Nanobody replacements against fluorescence recovery protein

A glutamate, side by side with a second one, projects from an acidic helix of the cyanobacterial fluorescence recovery protein, the target of this nanobody.

Target sequence: MVESALITWSDDEQAIAEEAFSCAYARAVQTVISTVRREADSINNAQSLWRLHDYLSTQRHVMEGRFDFRLEGILFVFASLVKENLLDLQELDGLDADKLAKIKAMSRF

Starting nanobody: DVQLQASGGGSVQAGGSLRLSCVASQNLSDFYSLGWYRQVPGSQRERVALITPRLINYAGSVEGRFTISRDNAKNSIYLQMNNLKPEDSAVYYCRAIGADIYWGQGTQVTVSS

Co-folded model of the target and the binder:
Amino acid sequence: MVESALITWSDDEQAIAEEAFSCAYARAVQTVISTVRREADSINNAQSLWRLHDYLSTQRHVMEGRFDFRLEGILFVFASLVKENLLDLQELDGLDADKLAKIKAMSRF
Amino acid sequence: DVQLQASGGGSVQAGGSLRLSCVASQNLSDFYSLGWYRQVPGSQRERVALITPRLINYAGSVEGRFTISRDNAKNSIYLQMNNLKPEDSAVYYCRAIGADIYWGQGTQVTVSS
Repeated sequence: MVESALITWSDDEQAIAEEAFSCAYARAVQTVISTVRREADSINNAQSLWRLHDYLSTQRHVMEGRFDFRLEGILFVFASLVKENLLDLQELDGLDADKLAKIKAMSRF
Repeated sequence: DVQLQASGGGSVQAGGSLRLSCVASQNLSDFYSLGWYRQVPGSQRERVALITPRLINYAGSVEGRFTISRDNAKNSIYLQMNNLKPEDSAVYYCRAIGADIYWGQGTQVTVSS
């Protein structure tokens, strides 16, 4: 069983974090889907075909690294999501003030 | 288009049990979060139980009494509700987060003293 770093958080904080994470993940996936649809309409040779493949390969790697709750530093994950505009800090309302302050500070780097 | 169909509600005396079911129109692996919520008229929906690849989470008021589970082969999630109390009376909704946030239609649970 894969164990989440969130297990040490309160039940309410876990739920807030999981919903925010899931929504941010969904937003990231929809961005990739929109790009794939647009680029697919423009394929007209082998070069443009393989460019789409390279884009997908890159995005899969980025997403697997960015959305990994199994690693220490879960606050850094949320800060990265806020920095990339995949998550608004307000979606994390309900976390204790110390966690929110750390996420906000880290998102500015 | 994603559809969630909740069922299994009904009337039961306090101390009784019910099992809610929610069938999705696509593979459960397409969702990042699955859960059960409930709503009493005039209040906001509240979390009852949540299941993700990382954890299973319960509201404190139901912990030890309710169990969320999933059956990927049947595209279904369940909520086993034991030792029901009158304050558990509500409309229960299943919810999935995938490409968007999807809600089932709700199923009424009524617990009488």

All structures and binding effects here are computed, not measured. Residues are numbered sequentially along each chain, not by an antibody scheme.

Initially, target Glu18 meets the binder's CDR2 loop, while target Glu19 pairs with binder Tyr37 and Arg95. Each candidate makes replacements in the working design, the best binder so far.

1. Q: What's the likely effect of p.Leu50Gly + p.Ala99Pro?
A: A predicted loss in binding, so the starting design stays. Binder Leu50 lies against target Ala15 and Glu18, while Ala99 in CDR3 grazes target Ala26 and Gln30. The candidate cannot be placed reliably. Glycine removes packing surface and proline restricts the backbone, and either could be responsible.

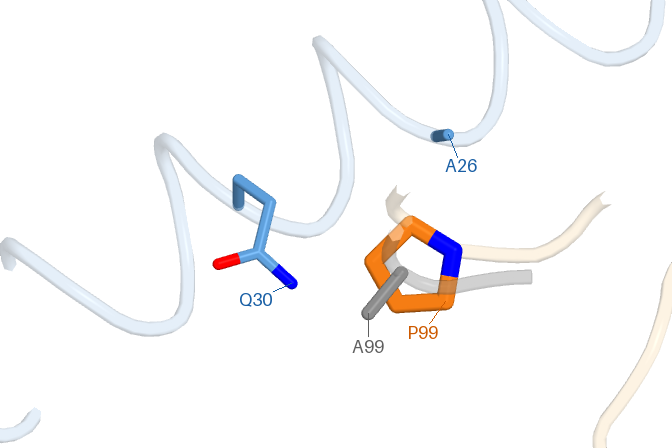
The p.Ala99Pro replacement by target Ala26 and Gln30, with the old side chain gray, the new one orange and target residues blue. Here and below, any dashes link polar atoms that lie close in one sampled model; the text follows the consensus of the predictions, so the two can differ.

2. Q: Does p.Tyr32Phe + p.Leu55Asp weaken or strengthen the binder's grip?
A: It is predicted to weaken it greatly, and is dropped. Tyr32 in CDR1 rests on target Ser22, Tyr25 and Ala26, and Leu55 in CDR2 on target Gln14 and Glu18. No dependable pose emerges. Aspartate may be repelled by the acidic helix, though the loss of the tyrosine hydroxyl could also contribute.

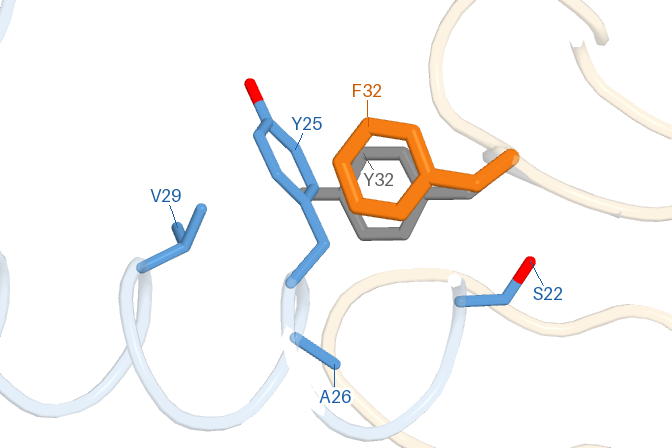
The p.Tyr32Phe replacement with target Ser22, Tyr25, Ala26 and Val29.

3. Q: Is the effect of p.Ser33Ile + p.Arg54His on affinity positive, negative, or null?
A: Strongly positive in the prediction, and this becomes the working design. Ser33 in CDR1 only brushes target Ser22, whereas isoleucine fits against Glu18, Glu19 and Ser22, plausibly covering the glutamates' nonpolar stems. In CDR2, His54 trades arginine's salt bridge to target Glu18 for a hydrogen bond, keeping contact with target Phe69 but not Phe21. The binder shifts, and its framework Arg47 switches its salt bridge from target Asp12 to Glu19. Neither replacement can be credited alone.

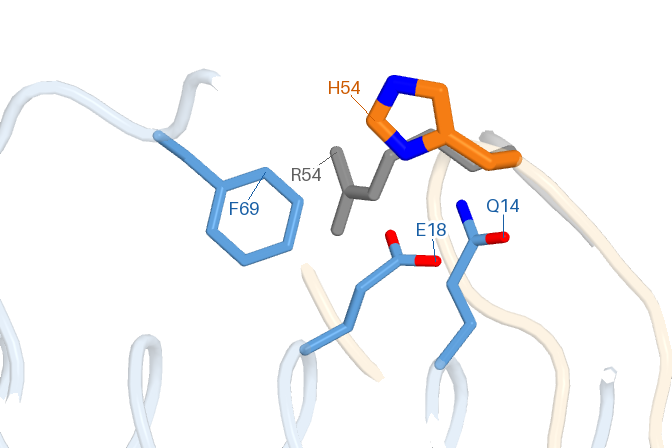
The p.Arg54His replacement with target Gln14, Glu18 and Phe69.

4. Q: What's the likely effect of p.Ile33His + p.Leu55Lys?
A: A large loss in binding is expected, so neither is kept. Binder Ile33 covers the glutamate pair, and binder Leu55 now sits against target Asp11, Gln14 and Ala15. The candidate has no trustworthy pose. Losing two nonpolar side chains may outweigh any attraction between lysine and the acidic surface.

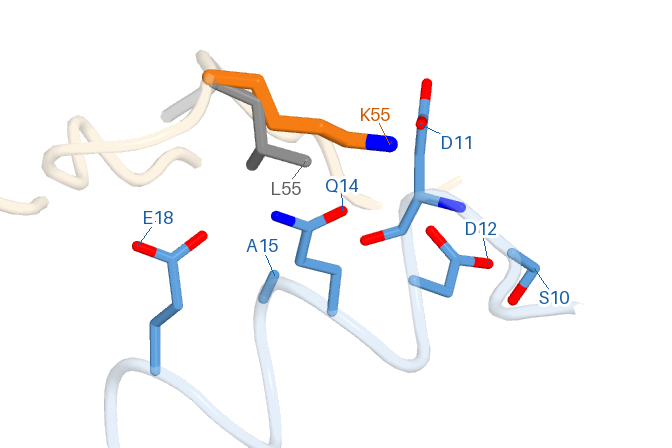
The p.Leu55Lys replacement with target Asp11, Asp12, Gln14 and Ala15.

5. Q: Would p.Leu50Trp loosen or tighten the hold on the target?
A: It loosens the modelled hold sharply, and leucine stays. Leu50 in CDR2 touches target Glu19, but tryptophan meets Glu18 and Phe69 in a shifted pose. Despite new contacts with target Phe21 and Phe67, binder Ile33 leaves both glutamates and binder Tyr37 loses its hydrogen bond to Glu19. The indole is probably too bulky for the original arrangement.

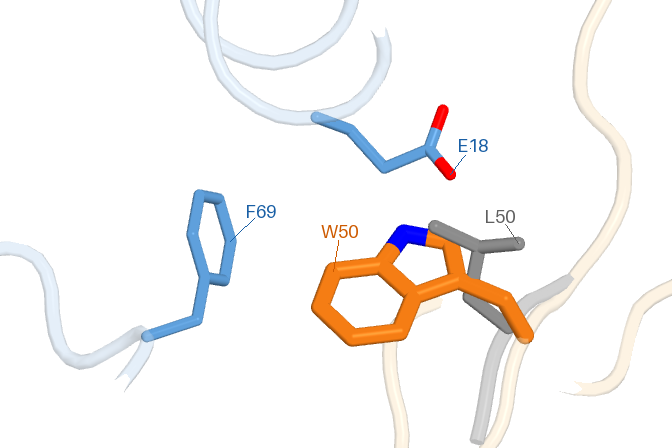
The p.Leu50Trp replacement with target Glu18 and Phe69.

6. Q: Is the effect of p.Leu55Glu on affinity positive, negative, or null?
A: Strongly negative, as computed, and it is discarded. Leucine's contacts with target Asp11, Gln14 and Ala15 give way to glancing ones with Phe69, Arg70 and Leu71. The binder moves, and its Ile33 comes off target Glu18, Glu19 and Ser22. Charge repulsion is plausible, but candidates with either charge here fare badly, so lost nonpolar packing may be the common cause.

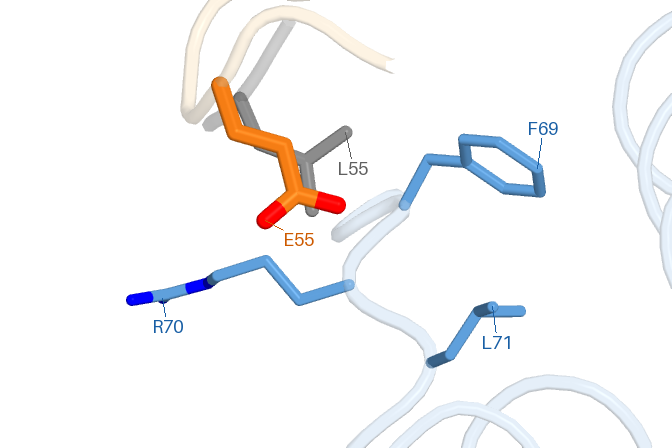
The p.Leu55Glu replacement with target Phe69, Arg70 and Leu71.

7. Q: What's the likely effect of p.Ile33Ser + p.His54Asn?
A: A large predicted loss in binding, so the working design stands. Binder Ile33 and His54 both press on target Glu18, and the smaller polar pair yields no reliable placement. Reduced coverage of the helix is a reasonable explanation, although the two effects cannot be separated.

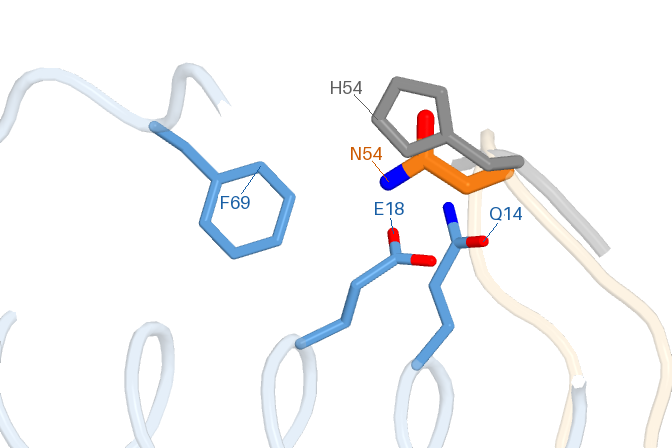
The p.His54Asn replacement with target Gln14, Glu18 and Phe69.

8. Q: Could you advise whether p.Thr52Asp weakens or strengthens the grip?
A: It weakens the predicted grip severely, and threonine remains. Thr52 in CDR2 nestles against target Glu18 and hydrogen-bonds to it. With aspartate the pose is uncertain, probably because a hydroxyl donor becomes a negative charge facing another.

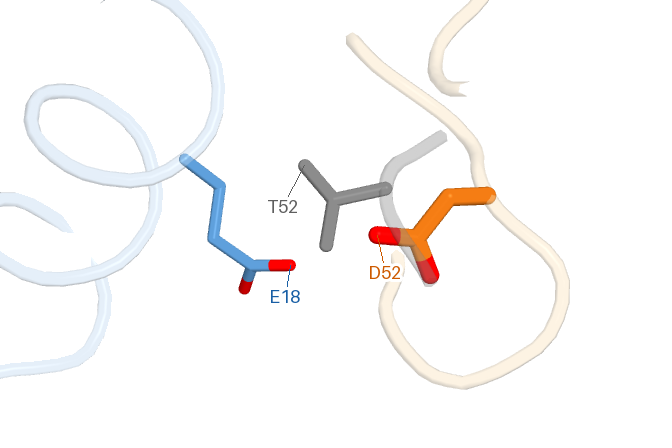
The p.Thr52Asp replacement with target Glu18.

9. Q: Is the effect of p.Tyr32Trp + p.Ile33Tyr on affinity positive, negative, or null?
A: About null in the prediction, and the pair is not adopted. Binder Trp32 keeps the contact with target Tyr25, and binder Tyr33 keeps those with Glu18, Glu19 and Ser22, while CDR2 contacts rearrange. CDR1 apparently has room for larger rings that cover the same surface.

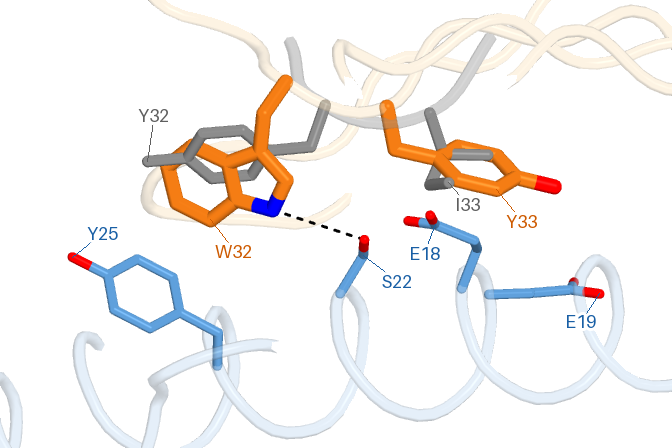
The p.Tyr32Trp + p.Ile33Tyr replacements with target Glu18, Glu19, Ser22 and Tyr25.

10. Q: What's the likely effect of p.Leu50Asn?
A: A steep loss in binding is predicted, so leucine is retained. Binder Leu50 leans on target Glu19, whereas the asparagine candidate finds no convincing pose. The two side chains are broadly similar in shape, which suggests that nonpolar character matters here.

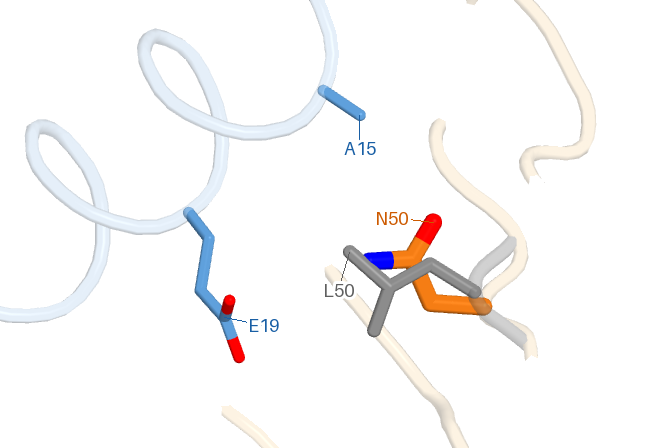
The p.Leu50Asn replacement with target Ala15 and Glu19.

11. Q: Does p.Arg95His + p.Gly98Met weaken or strengthen the grip?
A: It is expected to weaken it, and is set aside. In CDR3, Arg95's salt bridge to target Glu19 becomes a histidine hydrogen bond, and Met98 merely skims target Ala26, much as glycine does. Binder Tyr32 loses target Tyr25, although binder Leu50 and Ile97 gain contacts. Either replacement could account for the decline.

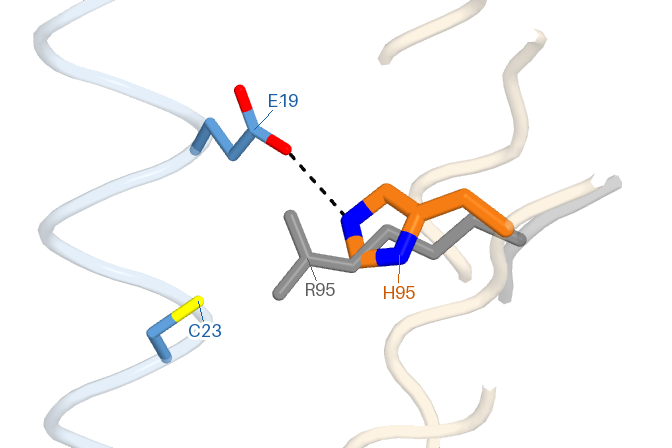
The p.Arg95His replacement with target Glu19 and Cys23.

12. Q: Is the effect of p.Tyr32Trp + p.Asp100Tyr on affinity positive, negative, or null?
A: Negative, as modelled, so neither carries forward. Binder Trp32 still meets target Tyr25. Tyr100 in CDR3 keeps aspartate's contact with target Gln30 and adds a hydrogen bond, but the backbone of binder Ala99 loses its own bond to Gln30. That exchange may be unfavorable, though tryptophan could share the blame.

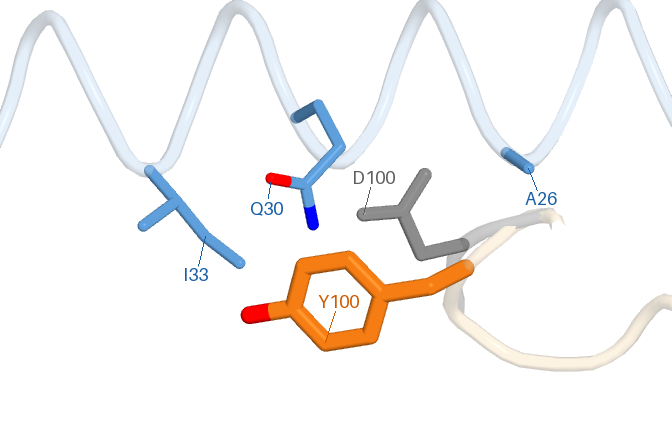
The p.Asp100Tyr replacement with the target's Ala26, Gln30 and Ile33.

13. Q: What's the likely effect of p.Leu50Ile?
A: Likely no real change, and the working design keeps leucine. The side chain's contact moves from target Glu19 to Ala15. Compared with glycine, tryptophan and asparagine, a medium aliphatic residue seems to suit this position, whatever its branching.

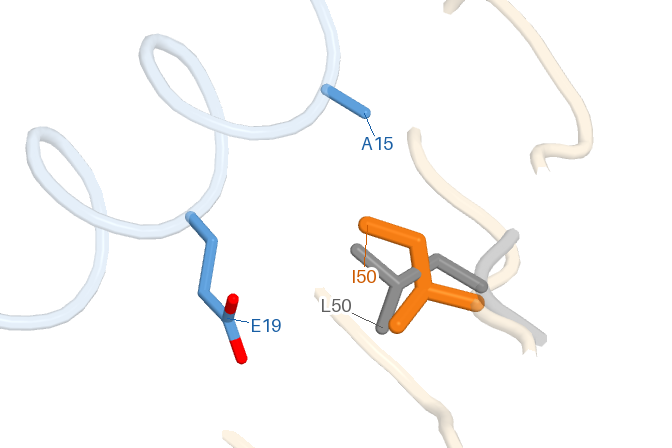
The p.Leu50Ile replacement with target Ala15 and Glu19.

14. Q: Would p.Tyr32Met weaken or strengthen the binder's hold?
A: It strengthens the predicted hold and enters the working design. Binder Tyr32 by now rests only on target Tyr25, while methionine reaches both Tyr25 and Ser22. A flexible nonpolar chain may follow the helix more closely than a rigid ring does.

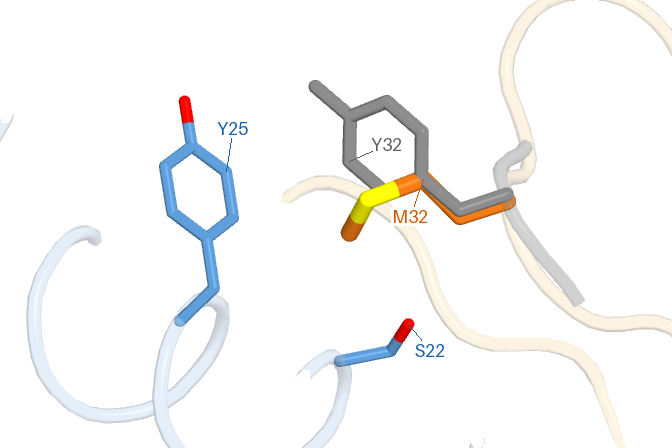
The p.Tyr32Met replacement with target Ser22 and Tyr25.

15. Q: Is the effect of p.Ala99Leu + p.Asp100Lys on affinity positive, negative, or null?
A: Strongly negative by computation, and both are dropped. Binder Leu99 retains the backbone hydrogen bond to target Gln30, and binder Lys100 lies against Gln30 as aspartate does. These unchanged contacts do not explain the loss.

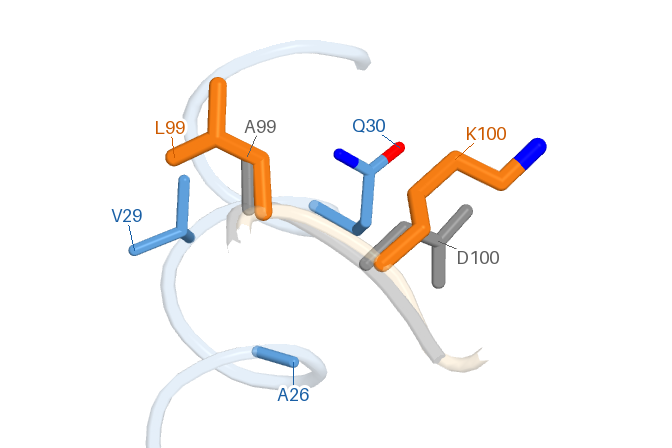
The p.Ala99Leu + p.Asp100Lys replacements with target Ala26, Val29 and Gln30.

16. Q: What's the likely effect of p.Arg95Tyr + p.Ala99Val?
A: Little change in binding is expected, so the working design is unaltered. Binder Tyr95 replaces the salt bridge to target Glu19 with a hydrogen bond and packing. Binder Val99 keeps the backbone bond to target Gln30 and adds contact with Val29, while binder Ile33 loses target Glu18. Gains and losses may cancel, and this salt bridge appears replaceable in this setting.

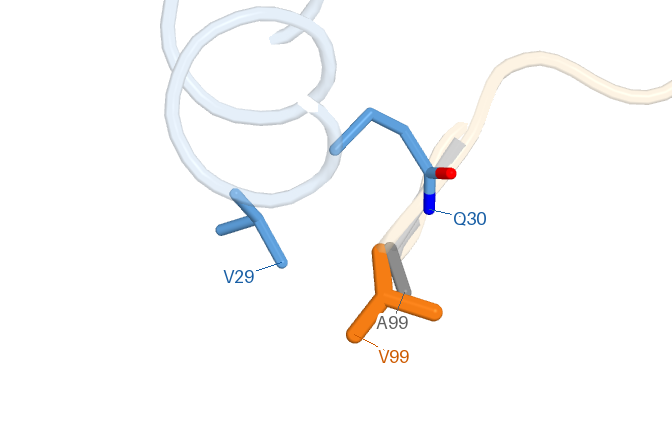
The p.Ala99Val replacement with target Val29 and Gln30.

The best design overall is candidate 14, carrying p.Tyr32Met + p.Ser33Ile + p.Arg54His. It is predicted to bind far better than the starting nanobody, and its interface is modelled with confidence.

Final sequence: DVQLQASGGGSVQAGGSLRLSCVASQNLSDFMILGWYRQVPGSQRERVALITPHLINYAGSVEGRFTISRDNAKNSIYLQMNNLKPEDSAVYYCRAIGADIYWGQGTQVTVSS

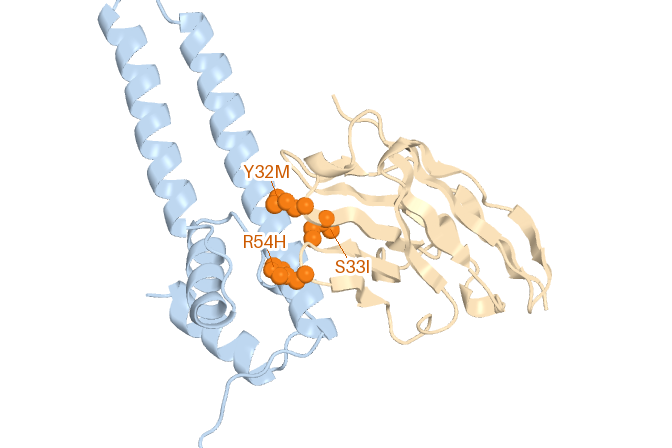
The final complex, with the target pale blue, the binder pale orange and the side chains of p.Tyr32Met + p.Ser33Ile + p.Arg54His as orange spheres.

The predictions favor a binder that surrounds target Glu18 and Glu19 with both polar partners and nonpolar cover. Binder Thr52 and His54 hydrogen-bond to Glu18, while binder Tyr37, Arg47 and Arg95 offer Glu19 a hydroxyl and positive charges. Around them, the favored binder has flexible methionine at 32, a substantial hydrophobic side chain such as isoleucine at 33, leucine or isoleucine at 50, and leucine at 55. Its Ala99 backbone and Asp100 meet target Gln30 farther along the helix.

The predictions disfavor acidic side chains at binder positions 52 and 55, and a very bulky or polar one at 50. Paired replacements also suggest caution with glycine at 50, lysine at 55, small polar residues at 33 and 54, and leucine at 99 with lysine at 100. Although the target helix is acidic, added positive charge appears to be no substitute for a close nonpolar fit.